Substitutions in a minibinder against a TRM112-like protein

The binder covers a surface of the multifunctional methyltransferase subunit TRM112-like protein, from Protostomia, that spans helices and loops near the start and middle of the chain and a loop near its end. Every structure and outcome here is a computer prediction, and none has been measured.

Target sequence: MRLFTHNILTSRVLKSVKVGYPLGIKATKVEITPAEFEATQTAKFIPKIEWSVLKSAAEQIGANHVGQLPDEIPSEYETNEEFLRLAHKALLELDVIEGALVCPETGREFPISDGIPNMLVNEGE

Starting binder, 64 residues: QLSPNQILNELKARFDAEIGDHPEKVIGAAMQRGLEIIHQKIKSPKEERRIFREFTDHIIKAFQ

Co-folded model of the target and the binder:
């Protein structure tokens, strides 16, 4: 599971959950899977994600995998290739292979196996 | 009846129809519905991983 996927998933599939965002994340296996970098396309991506959620997720899975993410999106980030490459690596190349997603309201864990989050729920949940 | 590739093409078409001009918030719900279909209909673990990757790549293109 890439952190792009984490940035947009919620636990609102659970009946008792109102917000269910951001999800907590636990990782027992992480890989770097190369993906093609395109600076202009990456720049268009940045304002469409929750940056603080990405930074927190990277820290929860182990901050050293992709280097230190800045606290905020930099001014003039669209021409900052160093920042755009860092964001690309964090969003699209950092891959949680084994772990769990965690509902922030209930603590319900959803397993990540072979890089795939399983968010199926039982009836009545 | 449907092959894994046929399921993927249907998921992409459904996702594109659902998000249209929708806000980014709607994309999360559409992805989750697609993930449910993948888990329920793709029996091979290798094919499930491939289809999951290709579907999420399609969603990433929608953000770019």
């Amino acid at each position: 599971m890439r952190l792009f996927t984490h940035n947009i998933l919620t636990s609102r599939v659970l009946k008792s959950v109102k917000v269910g965002y951001p999800l907590g994340i636990k990782a027992t296996k992480v890989e770097i899977t190369p993906a093609e970098f395109e600076a202009t396309q990456t720049a268009k991506f940045i304002p469409k994600i929750e940056w603080s959620v990405l930074k927190s997720a990277a820290e929860q899975i182990g901050a050293n995998h992709v280097g230190q993410l800045p606290d905020e999106i930099p001014s003039e980030y669209e021409t900052n290739e160093e920042f755009l490459r860092l964001a690309h690596k964090a969003l699209l190349e950092l891959d949680v292979i084994e772990g769990a997603l965690v509902c922030p309201e209930t603590g319900r864990e959803f397993p990540i196996s072979d890089g795939i989050p399983n968010m199926l729920v039982n009836e009545g949940e | 009846q449907l092959s894994p590739n046929q399921i993927l093409n249907e998921l992409k078409a459904r996702f594109d129809a659902e998000i249209g001009d929708h806000p980014e918030k709607v994309i999360g719900a559409a992805m989750q519905r697609g993930l449910e279909i993948i888990h329920q209909k793709i029996k091979s673990p290798k094919e499930e991983r491939r289809i999951f990757r290709e579907f999420t790549d399609h969603i990433i293109k929608a953000f770019q």

Each design is compared with its parent, the best design up to that point.

How does the Arg49Met design bind compared with the parent?

Prediction: More weakly. Arg49, in binder helix 3, forms a salt bridge with target Asp114 and a hydrogen bond to its backbone. Methionine rests against target Asp114 and Ile116 but makes neither polar link, which probably explains the loss. Arginine stays.

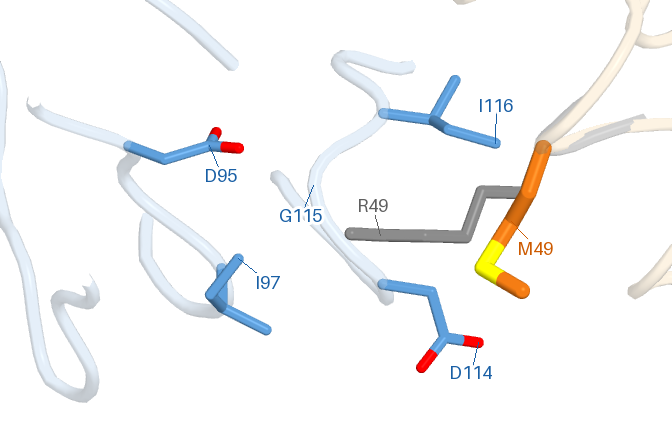
Arg49Met near target Asp114 and Ile116, with the old side chain gray, the new one orange and target residues blue. These views use one predicted model apiece and draw its polar contacts as dashes; some don't hold up in repeat predictions, and the text doesn't count them.

What is the verdict on Phe52Trp?

Prediction: Neutral. Phe52, in binder helix 3, lies against target Ile116 and Pro117. Tryptophan keeps both, reaches target Thr5 and hydrogen-bonds to the Gly115 backbone, yet either aromatic ring seems sufficient. Phenylalanine stays.

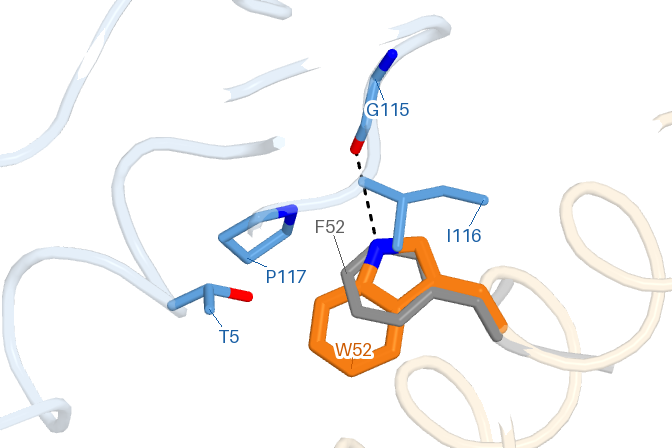
Phe52Trp with target Thr5, Gly115, Ile116 and Pro117.

Does Phe52Pro weaken the interaction?

Prediction: Yes, greatly, and no reliable bound arrangement emerges. Proline removes the ring that covers target Ile116 and Pro117 and, lacking a backbone NH, probably disrupts binder helix 3. It is dropped.

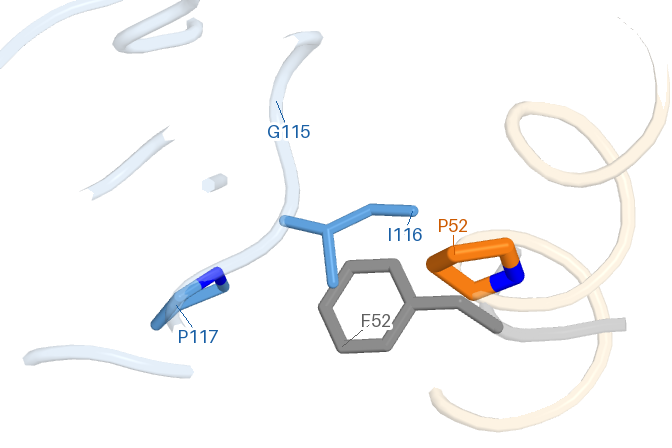
Phe52Pro with target Gly115, Ile116 and Pro117.

After Gln40Glu, does binding go down?

Prediction: No, it stays level. Gln40, in binder helix 2, only grazes target Leu120. Glutamate makes fuller contact without evident benefit, and the parent stands.

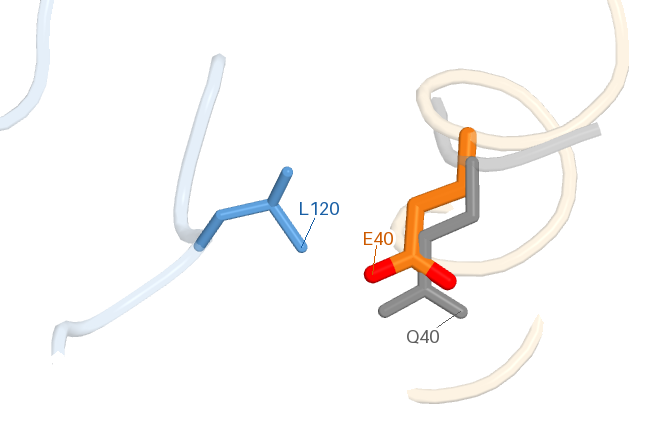
Gln40Glu beside target Leu120.

Is Glu48Lys an upgrade over the parent?

Prediction: Yes, a large one, and this design becomes the parent. Glu48, in binder helix 3, rests on target Ile116, which lysine hardly reaches. Elsewhere, binder Leu35 gains target Leu9 and Pro117, binder Gln32 trades target Leu9 and Thr10 for Met119, and binder Thr56 loses its hydrogen bond to target Arg2. Lysine's own contacts do not explain the gain, though a positive charge may better suit the target loop carrying Asp114.

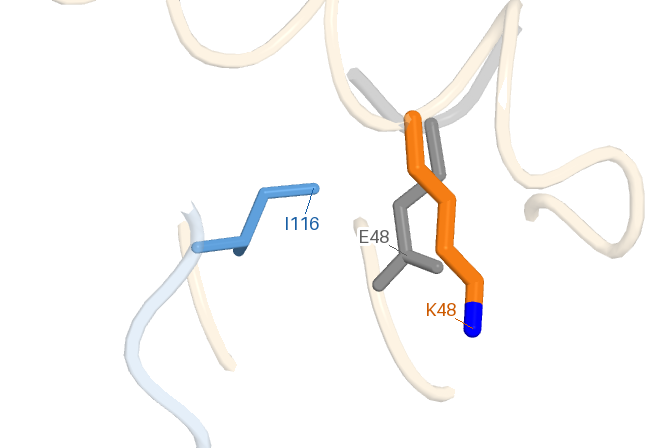
Glu48Lys beside target Ile116.

Would the Arg49Asn design bind less well than the parent?

Prediction: No, about as well. In this parent, binder Arg49 only brushes target Asp114 and Ile116, so there may be little to lose. Asparagine, unlike methionine, hydrogen-bonds to the Asp114 backbone, while contacts elsewhere come and go. Arginine stays.

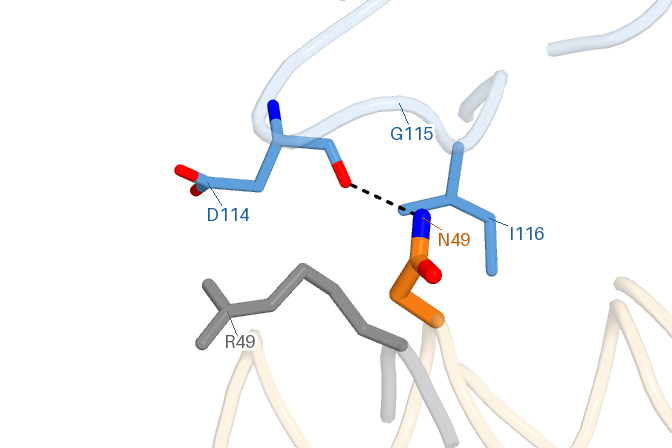
Arg49Asn with target Asp114, Gly115 and Ile116.

How does the Pro45Lys design compare with the parent?

Prediction: It binds about equally. Pro45, in binder helix 3, skims target Asp114, and lysine forms a salt bridge with it. The cost of ordering and desolvating a flexible side chain may cancel the benefit. Proline stays.

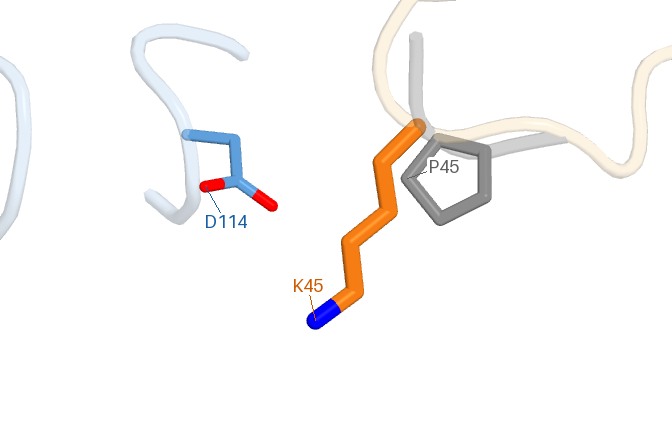
Pro45Lys beside target Asp114.

What is the verdict on Gln32Arg?

Prediction: Detrimental. Gln32, in binder helix 2, touches target Met119. Arginine keeps that contact and adds target Val13, so the contacts leave the decline unexplained. A charged group may be poorly suited to these nonpolar neighbors. Glutamine stays.

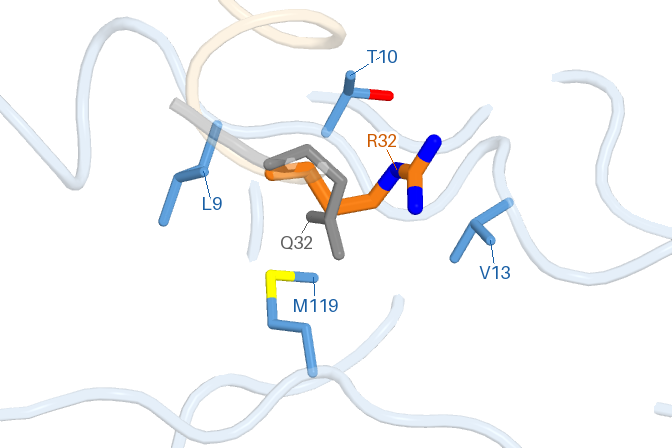
Gln32Arg with target Leu9, Thr10, Val13 and Met119.

Does Ile59Leu weaken the interaction?

Prediction: No, it tightens, and the substitution is carried forward. Ile59, in binder helix 3, leans on target Phe4. Leucine has no consistent target contact here, but binder Ile27 now meets Phe4. The differently branched side chain may help indirectly, by changing how the binder helices settle around that ring.

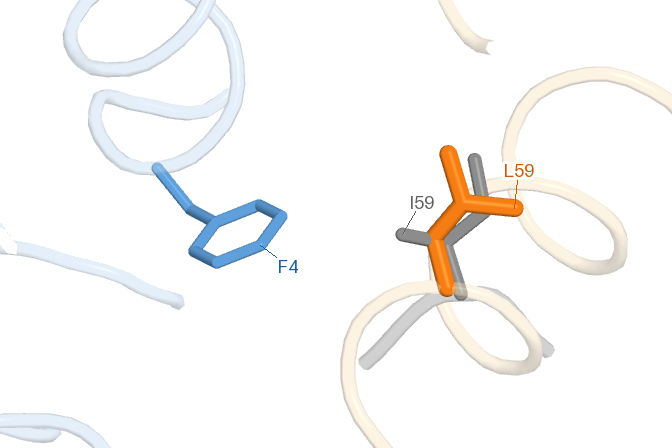
Ile59Leu near target Phe4.

After Phe63Tyr, does binding drop?

Prediction: No, it holds level. Either ring at this site in binder helix 3 lies against target Phe4, Phe45 and Lys48, and the hydroxyl appears to add nothing. Phenylalanine stays.

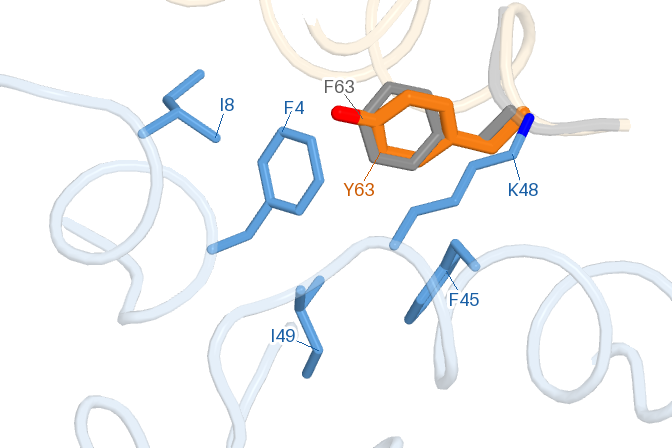
Phe63Tyr with target Phe4, Phe45 and Lys48.

Is Ile27Ala an upgrade?

Prediction: Yes, and this design becomes the parent. Ile27, in binder helix 2, touches target Phe4 and Ile8, while alanine keeps only Ile8. However, binder Leu59 now reaches Phe4, and target Lys48 gains a contact with binder Glu24 and a hydrogen bond from the backbone of binder Phe63. The smaller residue plausibly lets its neighbors sit closer.

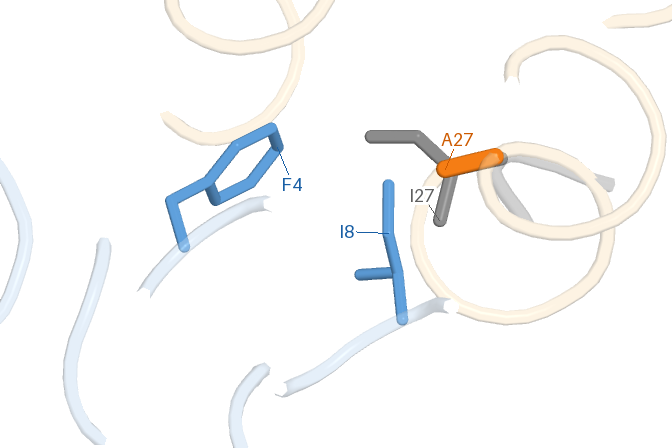
Ile27Ala with target Phe4 and Ile8.

Would the Leu35Lys design bind less well?

Prediction: Yes, far less well. Leu35, in binder helix 2, nestles against target Leu9 and Pro117. Lysine keeps both and adds target Met119, but probably buries a charge among nonpolar groups. A new salt bridge from binder Arg53 to target Asp95 does not rescue the design, and leucine stays.

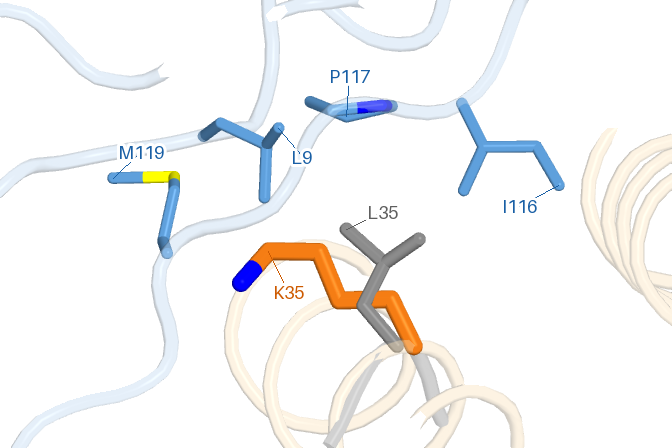
Leu35Lys with target Leu9, Ile116, Pro117 and Met119.

How does the Pro45Val design bind relative to the parent?

Prediction: Much the same. Valine sits against target Asp114, which proline only grazes. Binder Arg49 loses the salt bridge it makes with Asp114 in this parent, while it and binder Phe52 gain other contacts, perhaps an even trade. Proline stays.

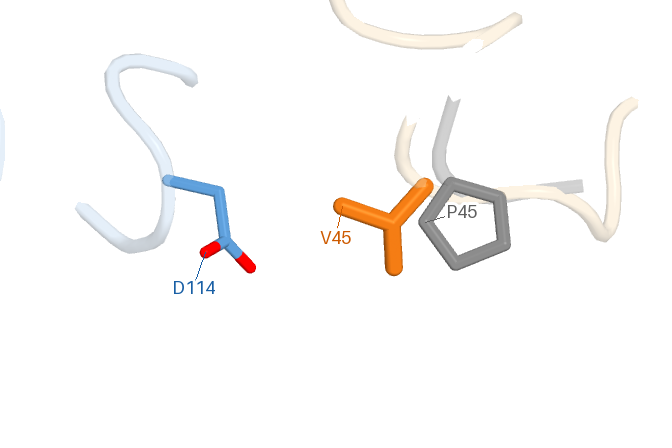
Pro45Val beside target Asp114.

What is the verdict on Glu36Trp?

Prediction: Neutral. Glutamate and tryptophan both contact target Leu120 from binder helix 2, suggesting that size and charge matter little here. Glutamate stays.

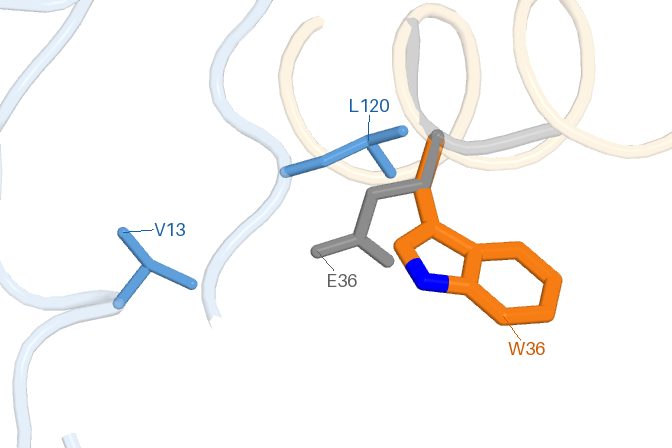
Glu36Trp with target Val13 and Leu120.

Does Glu24Gln weaken the interaction?

Prediction: No, it is essentially unaffected. Glu24, in binder helix 2, touches target Lys48 without a salt bridge in this parent, and the similarly shaped glutamine does likewise. The parent stands.

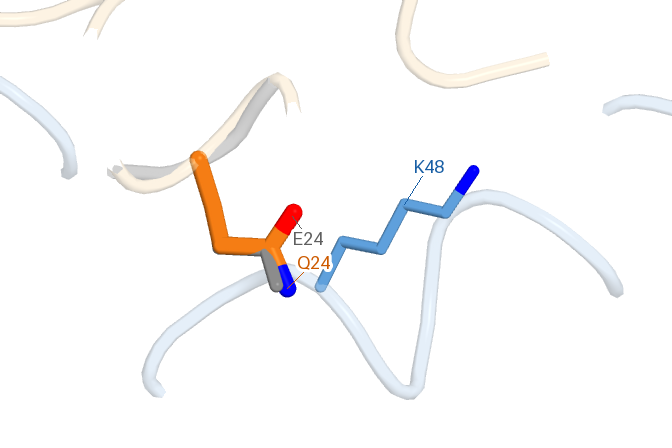
Glu24Gln beside target Lys48.

After His39Asn, does binding fall?

Prediction: No, it stays level. His39, in binder helix 2, hydrogen-bonds to the backbone of target Pro117 and touches Asn118 and Leu120. Asparagine preserves all of this, probably because its amide can also donate a hydrogen bond. Histidine stays.

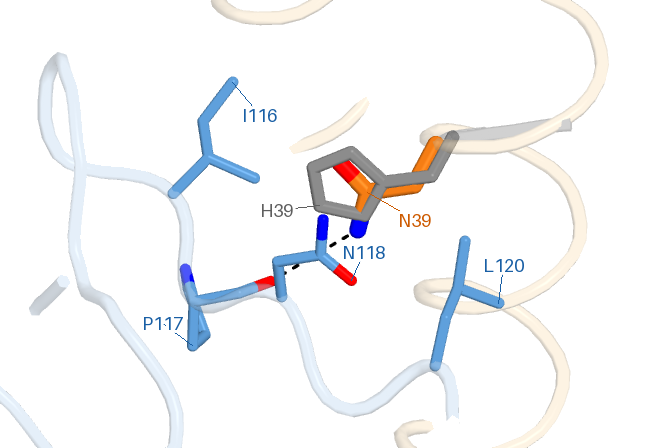
His39Asn with target Pro117, Asn118 and Leu120.

The best design overall is Ile27Ala/Glu48Lys/Ile59Leu, predicted to bind far better than the starting binder, with a confidently modelled interface.

Final sequence: QLSPNQILNELKARFDAEIGDHPEKVAGAAMQRGLEIIHQKIKSPKEKRRIFREFTDHLIKAFQ

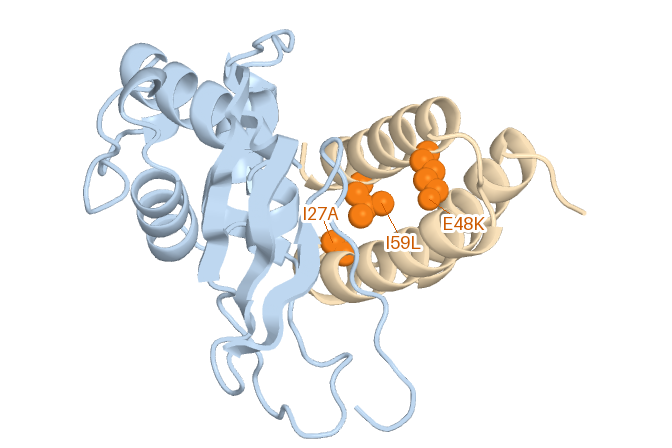
The whole final complex, with the target pale blue, the binder pale orange and side chains that differ from the start as orange spheres.

The predictions favor a binder that covers two largely nonpolar patches. Binder Leu59, Ile60 and Phe63 gather around target Phe4, the latter two also reaching Phe45. Here leucine is preferred to isoleucine at binder position 59, a small residue helps at 27, and either phenylalanine or tyrosine serves at 63. Binder Met31, Leu35 and Phe52 cover the patch formed by target Leu9, Ile116 and Pro117, which favors a hydrophobic side chain at 35 and an aromatic one at 52.

Around these patches, the predictions strongly favor lysine over glutamate at binder position 48, and they are consistent with hydrogen-bond donors at 39 and 49. Binder positions 24, 36, 40 and 45 tolerate the substitutions tried, with no gain from extra contacts. The choices expected to weaken binding are methionine at 49, arginine at 32 and, above all, lysine at 35 and proline at 52.